# A nanobody interface on an ArsR-type helix-turn-helix protein

The surface this nanobody covers on its target, an HTH arsR-type domain-containing protein, comprises the end of one helix and the loop after it, neighboring strands, and a later helix leading into the C-terminal tail. All structures here are models, and the effects on binding are computed estimates that no experiment has tested.

Target sequence: MTNIELHQDEASKAAAFLRSLGNEHRLQILCRLASGELNVGELHSTFSLSASAFSQHLAVLREQGLVQCRKEAQTIYYSIKDPDTLRFMQLLKDKFCPELPA

Starting nanobody: QVQLQESGGGLVQPGGSLRLSCAASGLTSTVYLMSWYRQAPGKERELVATTFSGNDYTQYADSVKGRFTISRDNAKNTVSLQMNSLKPEDTAVYYCNLLYGVRYRVYEYWGQGTQVTVSS

Backbone model:
Amino acid sequence: MTNIELHQDEASKAAAFLRSLGNEHRLQILCRLASGELNVGELHSTFSLSASAFSQHLAVLREQGLVQCRKEAQTIYYSIKDPDTLRFMQLLKDKFCPELPA
Amino acid sequence: QVQLQESGGGLVQPGGSLRLSCAASGLTSTVYLMSWYRQAPGKERELVATTFSGNDYTQYADSVKGRFTISRDNAKNTVSLQMNSLKPEDTAVYYCNLLYGVRYRVYEYWGQGTQVTVSS
Repeated sequence: MTNIELHQDEASKAAAFLRSLGNEHRLQILCRLASGELNVGELHSTFSLSASAFSQHLAVLREQGLVQCRKEAQTIYYSIKDPDTLRFMQLLKDKFCPELPA
Repeated sequence: QVQLQESGGGLVQPGGSLRLSCAASGLTSTVYLMSWYRQAPGKERELVATTFSGNDYTQYADSVKGRFTISRDNAKNTVSLQMNSLKPEDTAVYYCNLLYGVRYRVYEYWGQGTQVTVSS
């Protein structure tokens, strides 16, 4: 009999990754960033969230390594960091979002 | 319309080298993940190498590590695969794949394929 085991740290990392994706607002943030880099103000303006709630979602994505940021003068920009995010978004689109015209 | 065109395939002897190119046209966004896949007759399509437009991320199949190098030219939306130390097992049709983000969605595109044949 062959046993397949995940090391504890591998399972923990995988679970954390999935939890970071398990929120409607965070998925929408990733969708917006999939089309290009955006400054925080531009990104926030597309959500009906308080500044603190929005900042918390960005922190979750950033801490999990899904998004990255850079400063230019006094403006902070966000973009996709982990390209596996694009693979997951494509899978979700295929499963839950029937094709629409581009 | 987004289109992908592969080039650079051909016949080469074992130990030889080839350089494949994939040119993407019709892109209006700069966020994309480009990959090379290959499919030998009677086998499933497999991932060979991947590069991301947004940073230095690359990924390689274990079977090609150290022999193949993927590179990109973001200004021309072109990705290349340098294949060194080729083996008969590398014989396959090589396909360019693009995951491309635009207008809140991620789209997938495939090229038509270019044949690589490694034989004595």

Residues are numbered sequentially along each chain, not by an antibody scheme. Each variant is made from the best design so far and compared with it, and every change is to the nanobody.

## The CDR1 and CDR3 loops

The first variant combines Ser29Asp and Tyr107Met. Ser29 hydrogen-bonds to the backbone of target Ser35, while Tyr107 rests on target Ala102. Predicted binding is reduced. The complex cannot be modeled reliably, leaving each change's role unknown.

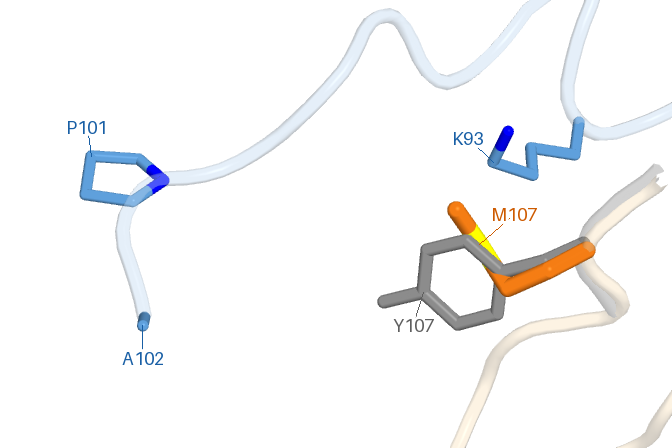
Tyr107Met near target Lys93, Pro101 and Ala102, with the old side chain gray, the new one orange and target residues blue. Only one of the repeated predictions is pictured each time, with dashes for its possible hydrogen bonds; the text counts only contacts that most of the models share.

Val106Leu enlarges a side chain lying against target Met89 and Gln90. Computed binding goes down. Leucine adds contacts with target Ala34 and Lys93, but nanobody Gly54 loses its hydrogen bond to target Gln68 and nanobody Arg105 its packing on Lys93. The longer side chain may shift the whole binder.

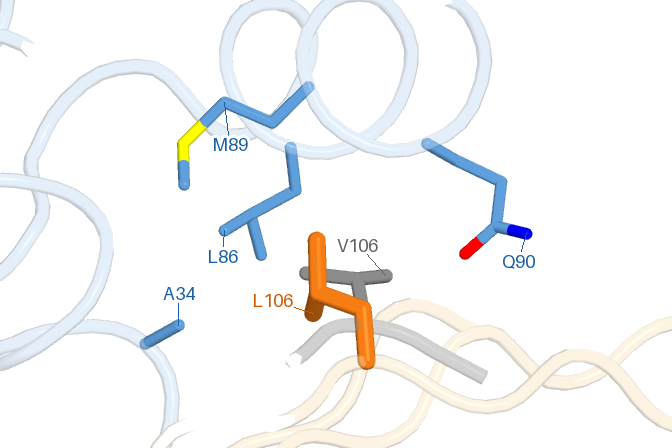
Val106Leu beside target Ala34, Leu86, Met89 and Gln90.

Ser35Arg replaces a nanobody serine that grazes target Arg87, and Tyr107Pro removes the ring touching target Ala102. The pair lowers predicted binding and yields no dependable pose. Repulsion between arginines and a proline-constrained backbone are both plausible causes.

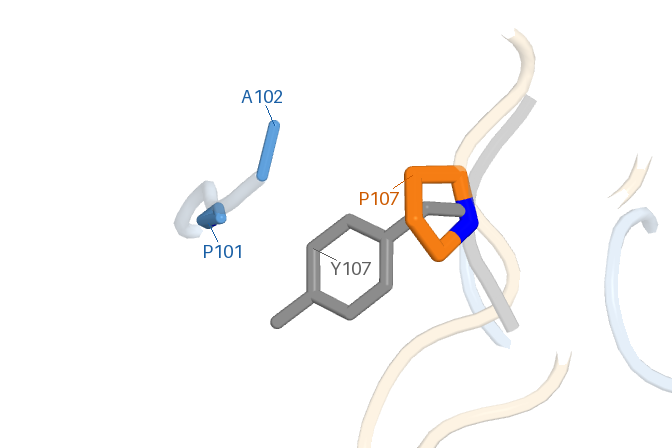
Tyr107Pro near target Pro101 and Ala102.

Tyr107Phe removes only the hydroxyl from that same ring. Predicted binding is essentially unchanged, and tyrosine stays. Phenylalanine touches target Pro101 and Ala102, suggesting that the hydroxyl contributes little here.

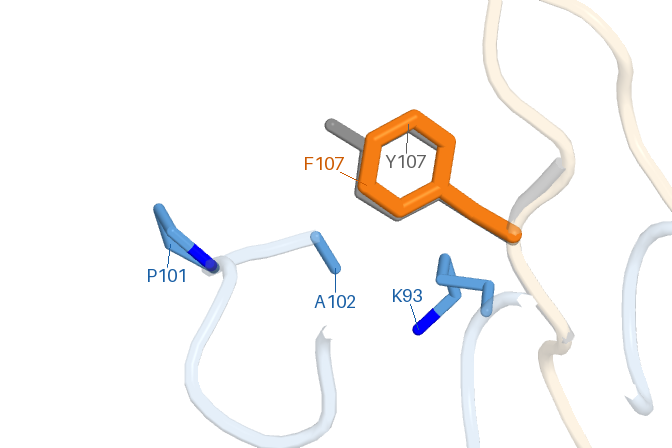
Tyr107Phe with target Lys93, Pro101 and Ala102.

Tyr32Gly deletes a CDR1 side chain that only brushes target Leu86. Computed binding falls. Glycine makes no lasting contact, and nanobody Arg103 and Tyr104 lose their backbone hydrogen bonds to target Ser35. The tyrosine may therefore support the neighboring CDR3 loop.

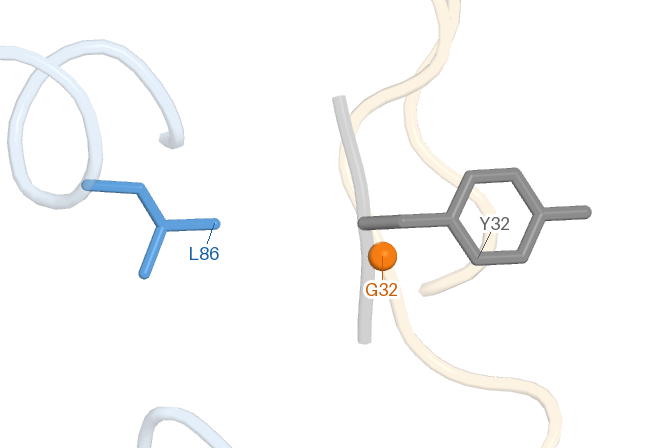
Tyr32Gly near target Leu86.

Val31Met, at a residue lying on target Ala34 and Gly36, is paired with Tyr107Phe beside target Ala102. Predicted binding is reduced. Methionine also reaches target Ser35, but nanobody Tyr104 loses its bond to that serine and Phe107 loses steady contact. Since Tyr107Phe alone is neutral, the bulkier methionine is the likelier cause.

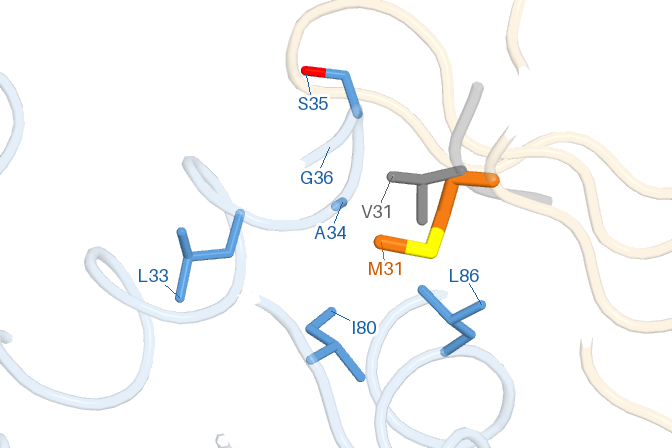
Val31Met beside target Ala34, Ser35, Gly36 and Leu86.

## Around target Arg87 and Ser35

Thr50Ser takes a methyl group from a CDR2 residue hydrogen-bonded to target Arg87. Computed binding goes up, and the change is carried forward. Serine keeps the bond, and nanobody Val106 gains packing on target Leu86. The smaller side chain may let the surfaces settle together.

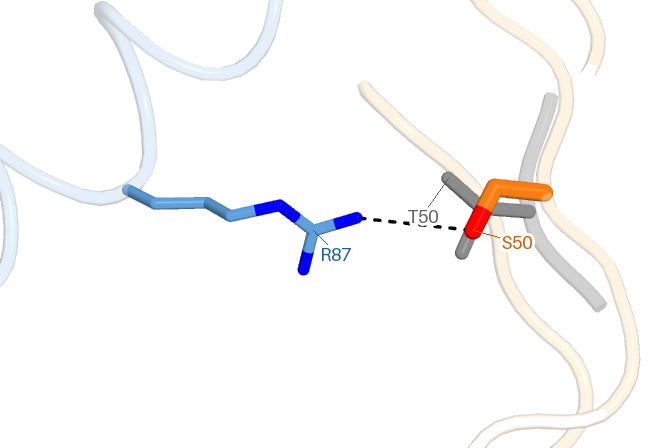
Thr50Ser facing target Arg87.

Val102Leu and Tyr104Trp enlarge two CDR3 residues. Val102 skims target Ala34 and Ser35, while Tyr104 lies on target Cys31 and Arg32 and bonds through its backbone to Ser35. Predicted binding is greatly reduced. Tryptophan loses Cys31, leucine only grazes Ser35, and nanobody Val31 and Val106 both leave target Leu86. The combined bulk may lift the binder off that helix.

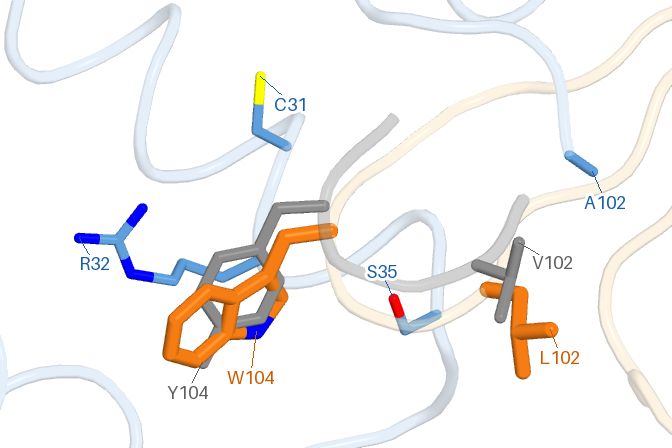
Tyr104Trp and Val102Leu near target Cys31, Arg32, Ser35 and Ala102.

Ser29Thr and Thr30Ser exchange neighboring residues. Ser29 now only grazes target Ala34 and Ser35, and Thr30 has no steady partner. Computed binding goes down. Thr29 bonds to the backbone of target Ser35, but nanobody Arg103 loses its bond to that residue, and nanobody Val31 leaves target Ala34 and Leu86. These losses apparently outweigh the gain.

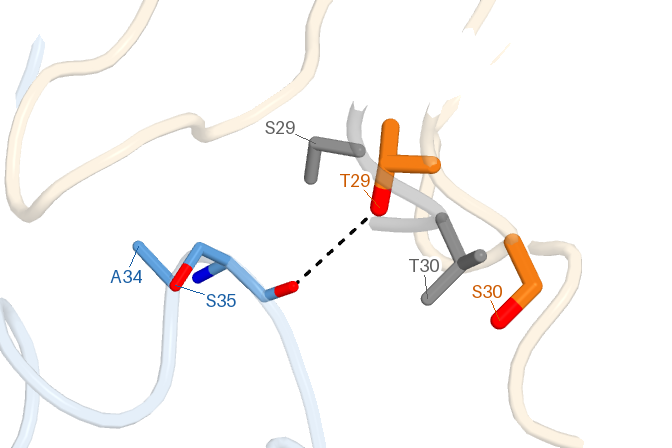
Ser29Thr and Thr30Ser near target Ala34 and Ser35.

Thr28Ile alters a CDR1 residue with no persistent target contact. Predicted binding declines. Isoleucine finds no partner either, yet CDR3 loses packing on target Leu86, Gln90 and Lys93. The contacts do not explain this distant effect.

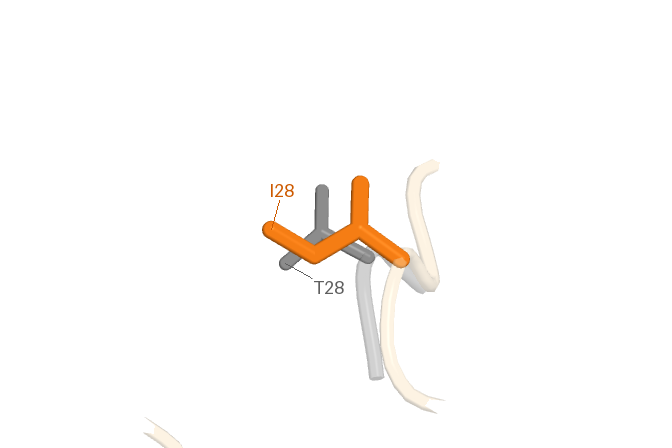
Thr28Ile, with no target residue close enough to be drawn.

## The CDR2 patch and the far side of CDR3

Ser29Thr, at the light contact with target Ala34 and Ser35, is next combined with Phe52Met. Phe52 sits against target Ile80, Lys81, Pro83 and Leu86. Computed binding drops sharply. No reliable pose emerges to show which change is responsible.

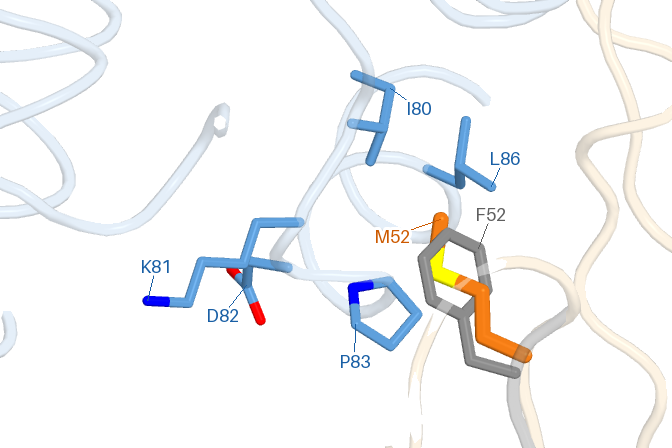
Phe52Met among target Ile80, Lys81, Asp82, Pro83 and Leu86.

Another variant pairs Phe52Met, on that same patch, with Arg105Phe, which replaces an arginine lying against target Lys93. Predicted binding is improved, and both changes are kept. Methionine retains the ring's partners and adds target Asp82, while Phe105 packs on target Lys93, Cys97 and Leu100. Trading a like charge beside lysine for hydrophobic contact plausibly helps, although neither change is tested alone. Methionine is evidently tolerated here, casting suspicion on Ser29Thr, or its pairing with methionine, in the preceding variant.

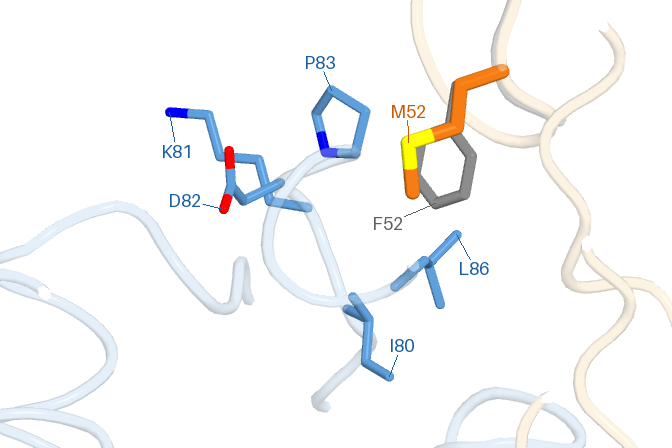
Phe52Met with target Ile80, Lys81, Asp82, Pro83 and Leu86.

Tyr104Asp and Phe105Val remove two rings, the first on target Cys31 and Arg32, the second on target Lys93, Cys97 and Leu100. Computed binding goes down steeply. Aspartate forms a salt bridge with Arg32, but valine no longer reaches Cys97. The new charge pair seems a poor substitute for the lost aromatic surface.

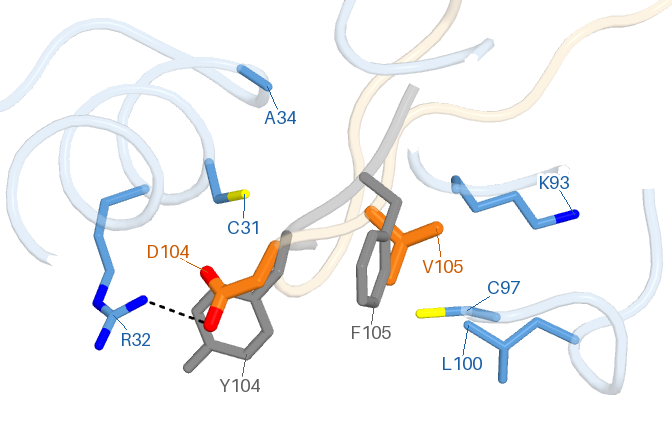
Phe105Val and Tyr104Asp near target Cys31, Arg32, Lys93, Cys97 and Leu100.

Asn55Tyr replaces an amide that hydrogen-bonds to the backbone of target Lys81. Predicted binding is much reduced, and the binder's placement becomes uncertain. A large ring probably cannot reproduce this short-range bond.

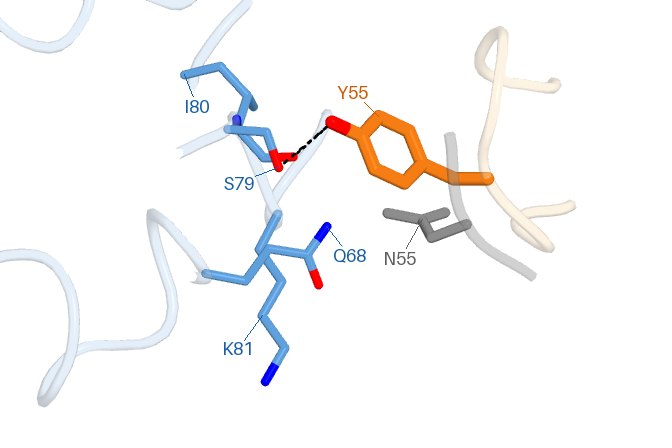
Asn55Tyr beside target Gln68, Ser79, Ile80 and Lys81.

Tyr57Glu changes a residue resting on target Pro83, and Val102Tyr one that brushes target Ala34, Ser35 and Ala102. Computed binding rises, and this variant becomes the best design so far. Glutamate packs on Pro83 and target Lys81, nanobody Asn55 gains a bond to target Gln68, and Tyr102 remains peripheral. Attraction to the lysine may help, but no salt bridge appears and the two changes cannot be separated.

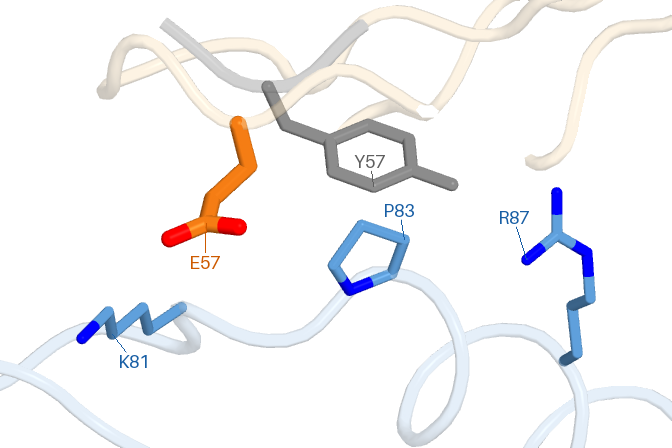
Tyr57Glu with target Lys81, Pro83 and Arg87.

Met52Gly and Asn55Ser shorten two CDR2 residues. Met52 covers target Ile80, Pro83 and Leu86, while Asn55 bonds to target Gln68 and the Lys81 backbone. Predicted binding falls a long way. The models give no trustworthy pose, consistent with weakening a hydrophobic and a polar anchor together.

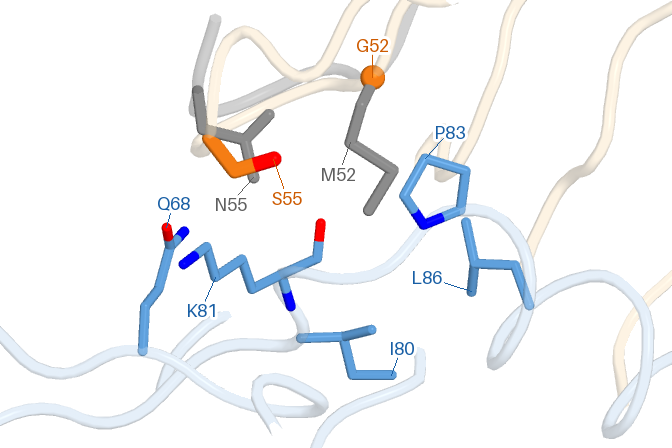
Met52Gly and Asn55Ser, overlaid on the earlier design's pose, near target Gln68, Ile80, Lys81, Pro83 and Leu86.

## Contacts across the three loops

Gly54Asn adds a side chain where glycine skims target Gln68, and Val106Ile extends the residue on target Met89 and Gln90. Computed binding stays about level, and neither change is retained. Asparagine bonds to the backbone of target Ile80, and isoleucine adds target Ala34 and Leu86. However, nanobody Met52 leaves Ile80 and nanobody Val31 leaves Ala34, so gains and losses may cancel.

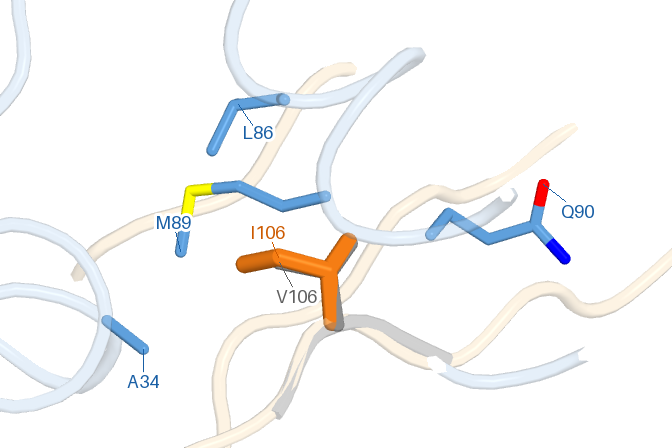
Val106Ile beside target Ala34, Leu86, Met89 and Gln90.

Thr30Asp alters a light contact with target Ser35 and Gly36, while Tyr107Asn removes a ring now lying on target Lys93, Pro101 and Ala102. Predicted binding is reduced. Aspartate only grazes Ser35, and asparagine trades the ring's packing for a hydrogen bond to Lys93, possibly an unfavorable exchange.

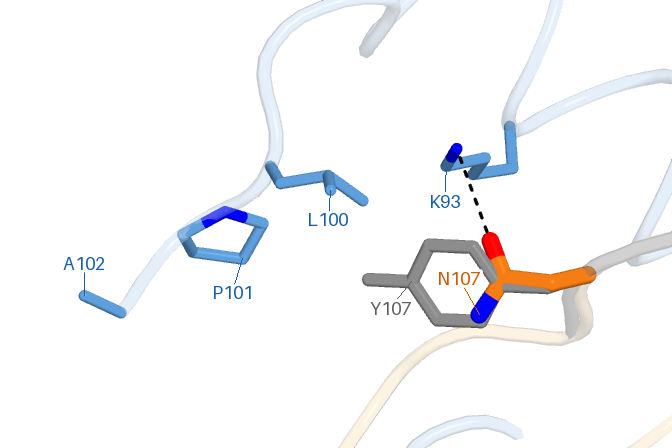
Tyr107Asn near target Lys93, Leu100, Pro101 and Ala102.

## What the target favors

The best design overall carries Thr50Ser, Phe52Met, Tyr57Glu, Val102Tyr and Arg105Phe. Its interface is modeled with confidence, and its predicted binding is far better than that of the starting nanobody.

Final nanobody: QVQLQESGGGLVQPGGSLRLSCAASGLTSTVYLMSWYRQAPGKERELVASTMSGNDETQYADSVKGRFTISRDNAKNTVSLQMNSLKPEDTAVYYCNLLYGYRYFVYEYWGQGTQVTVSS

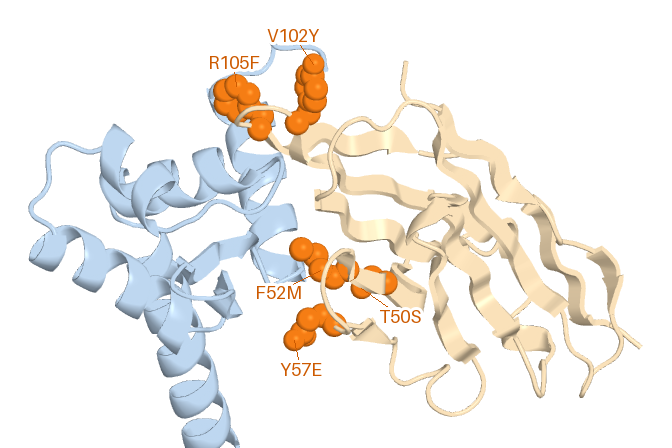
The final complex, with the target pale blue, the nanobody pale orange and side chains that differ from the start as orange spheres.

In CDR2, the predictions favor a substantial hydrophobic side chain at position 52 over target Ile80, Pro83 and Leu86, and asparagine at 55 to bond with target Gln68 and the Lys81 backbone. Serine is preferred to threonine at 50, and glutamate at 57 suits the neighborhood of target Lys81. Nanobody Leu33, Gln59 and Leu99 contact target Arg87, though none is varied.

In CDR3, the models favor aromatic rings: tyrosine at 104 on target Cys31 and Arg32, phenylalanine at 105 on target Lys93, Cys97 and Leu100, and tyrosine or phenylalanine at 107 against the tail. Much of this evidence comes from paired changes. Compact, branched side chains suit position 31 beside the target's Ser35 loop and position 106 on target Met89 and Gln90.

The predictions argue against tyrosine at 55, leucine at 106, and giving up ring packing for a single polar contact. They also favor leaving CDR1 intact, since even its Thr28 and Tyr32, which touch the target little or not at all, appear to help hold the interface in place.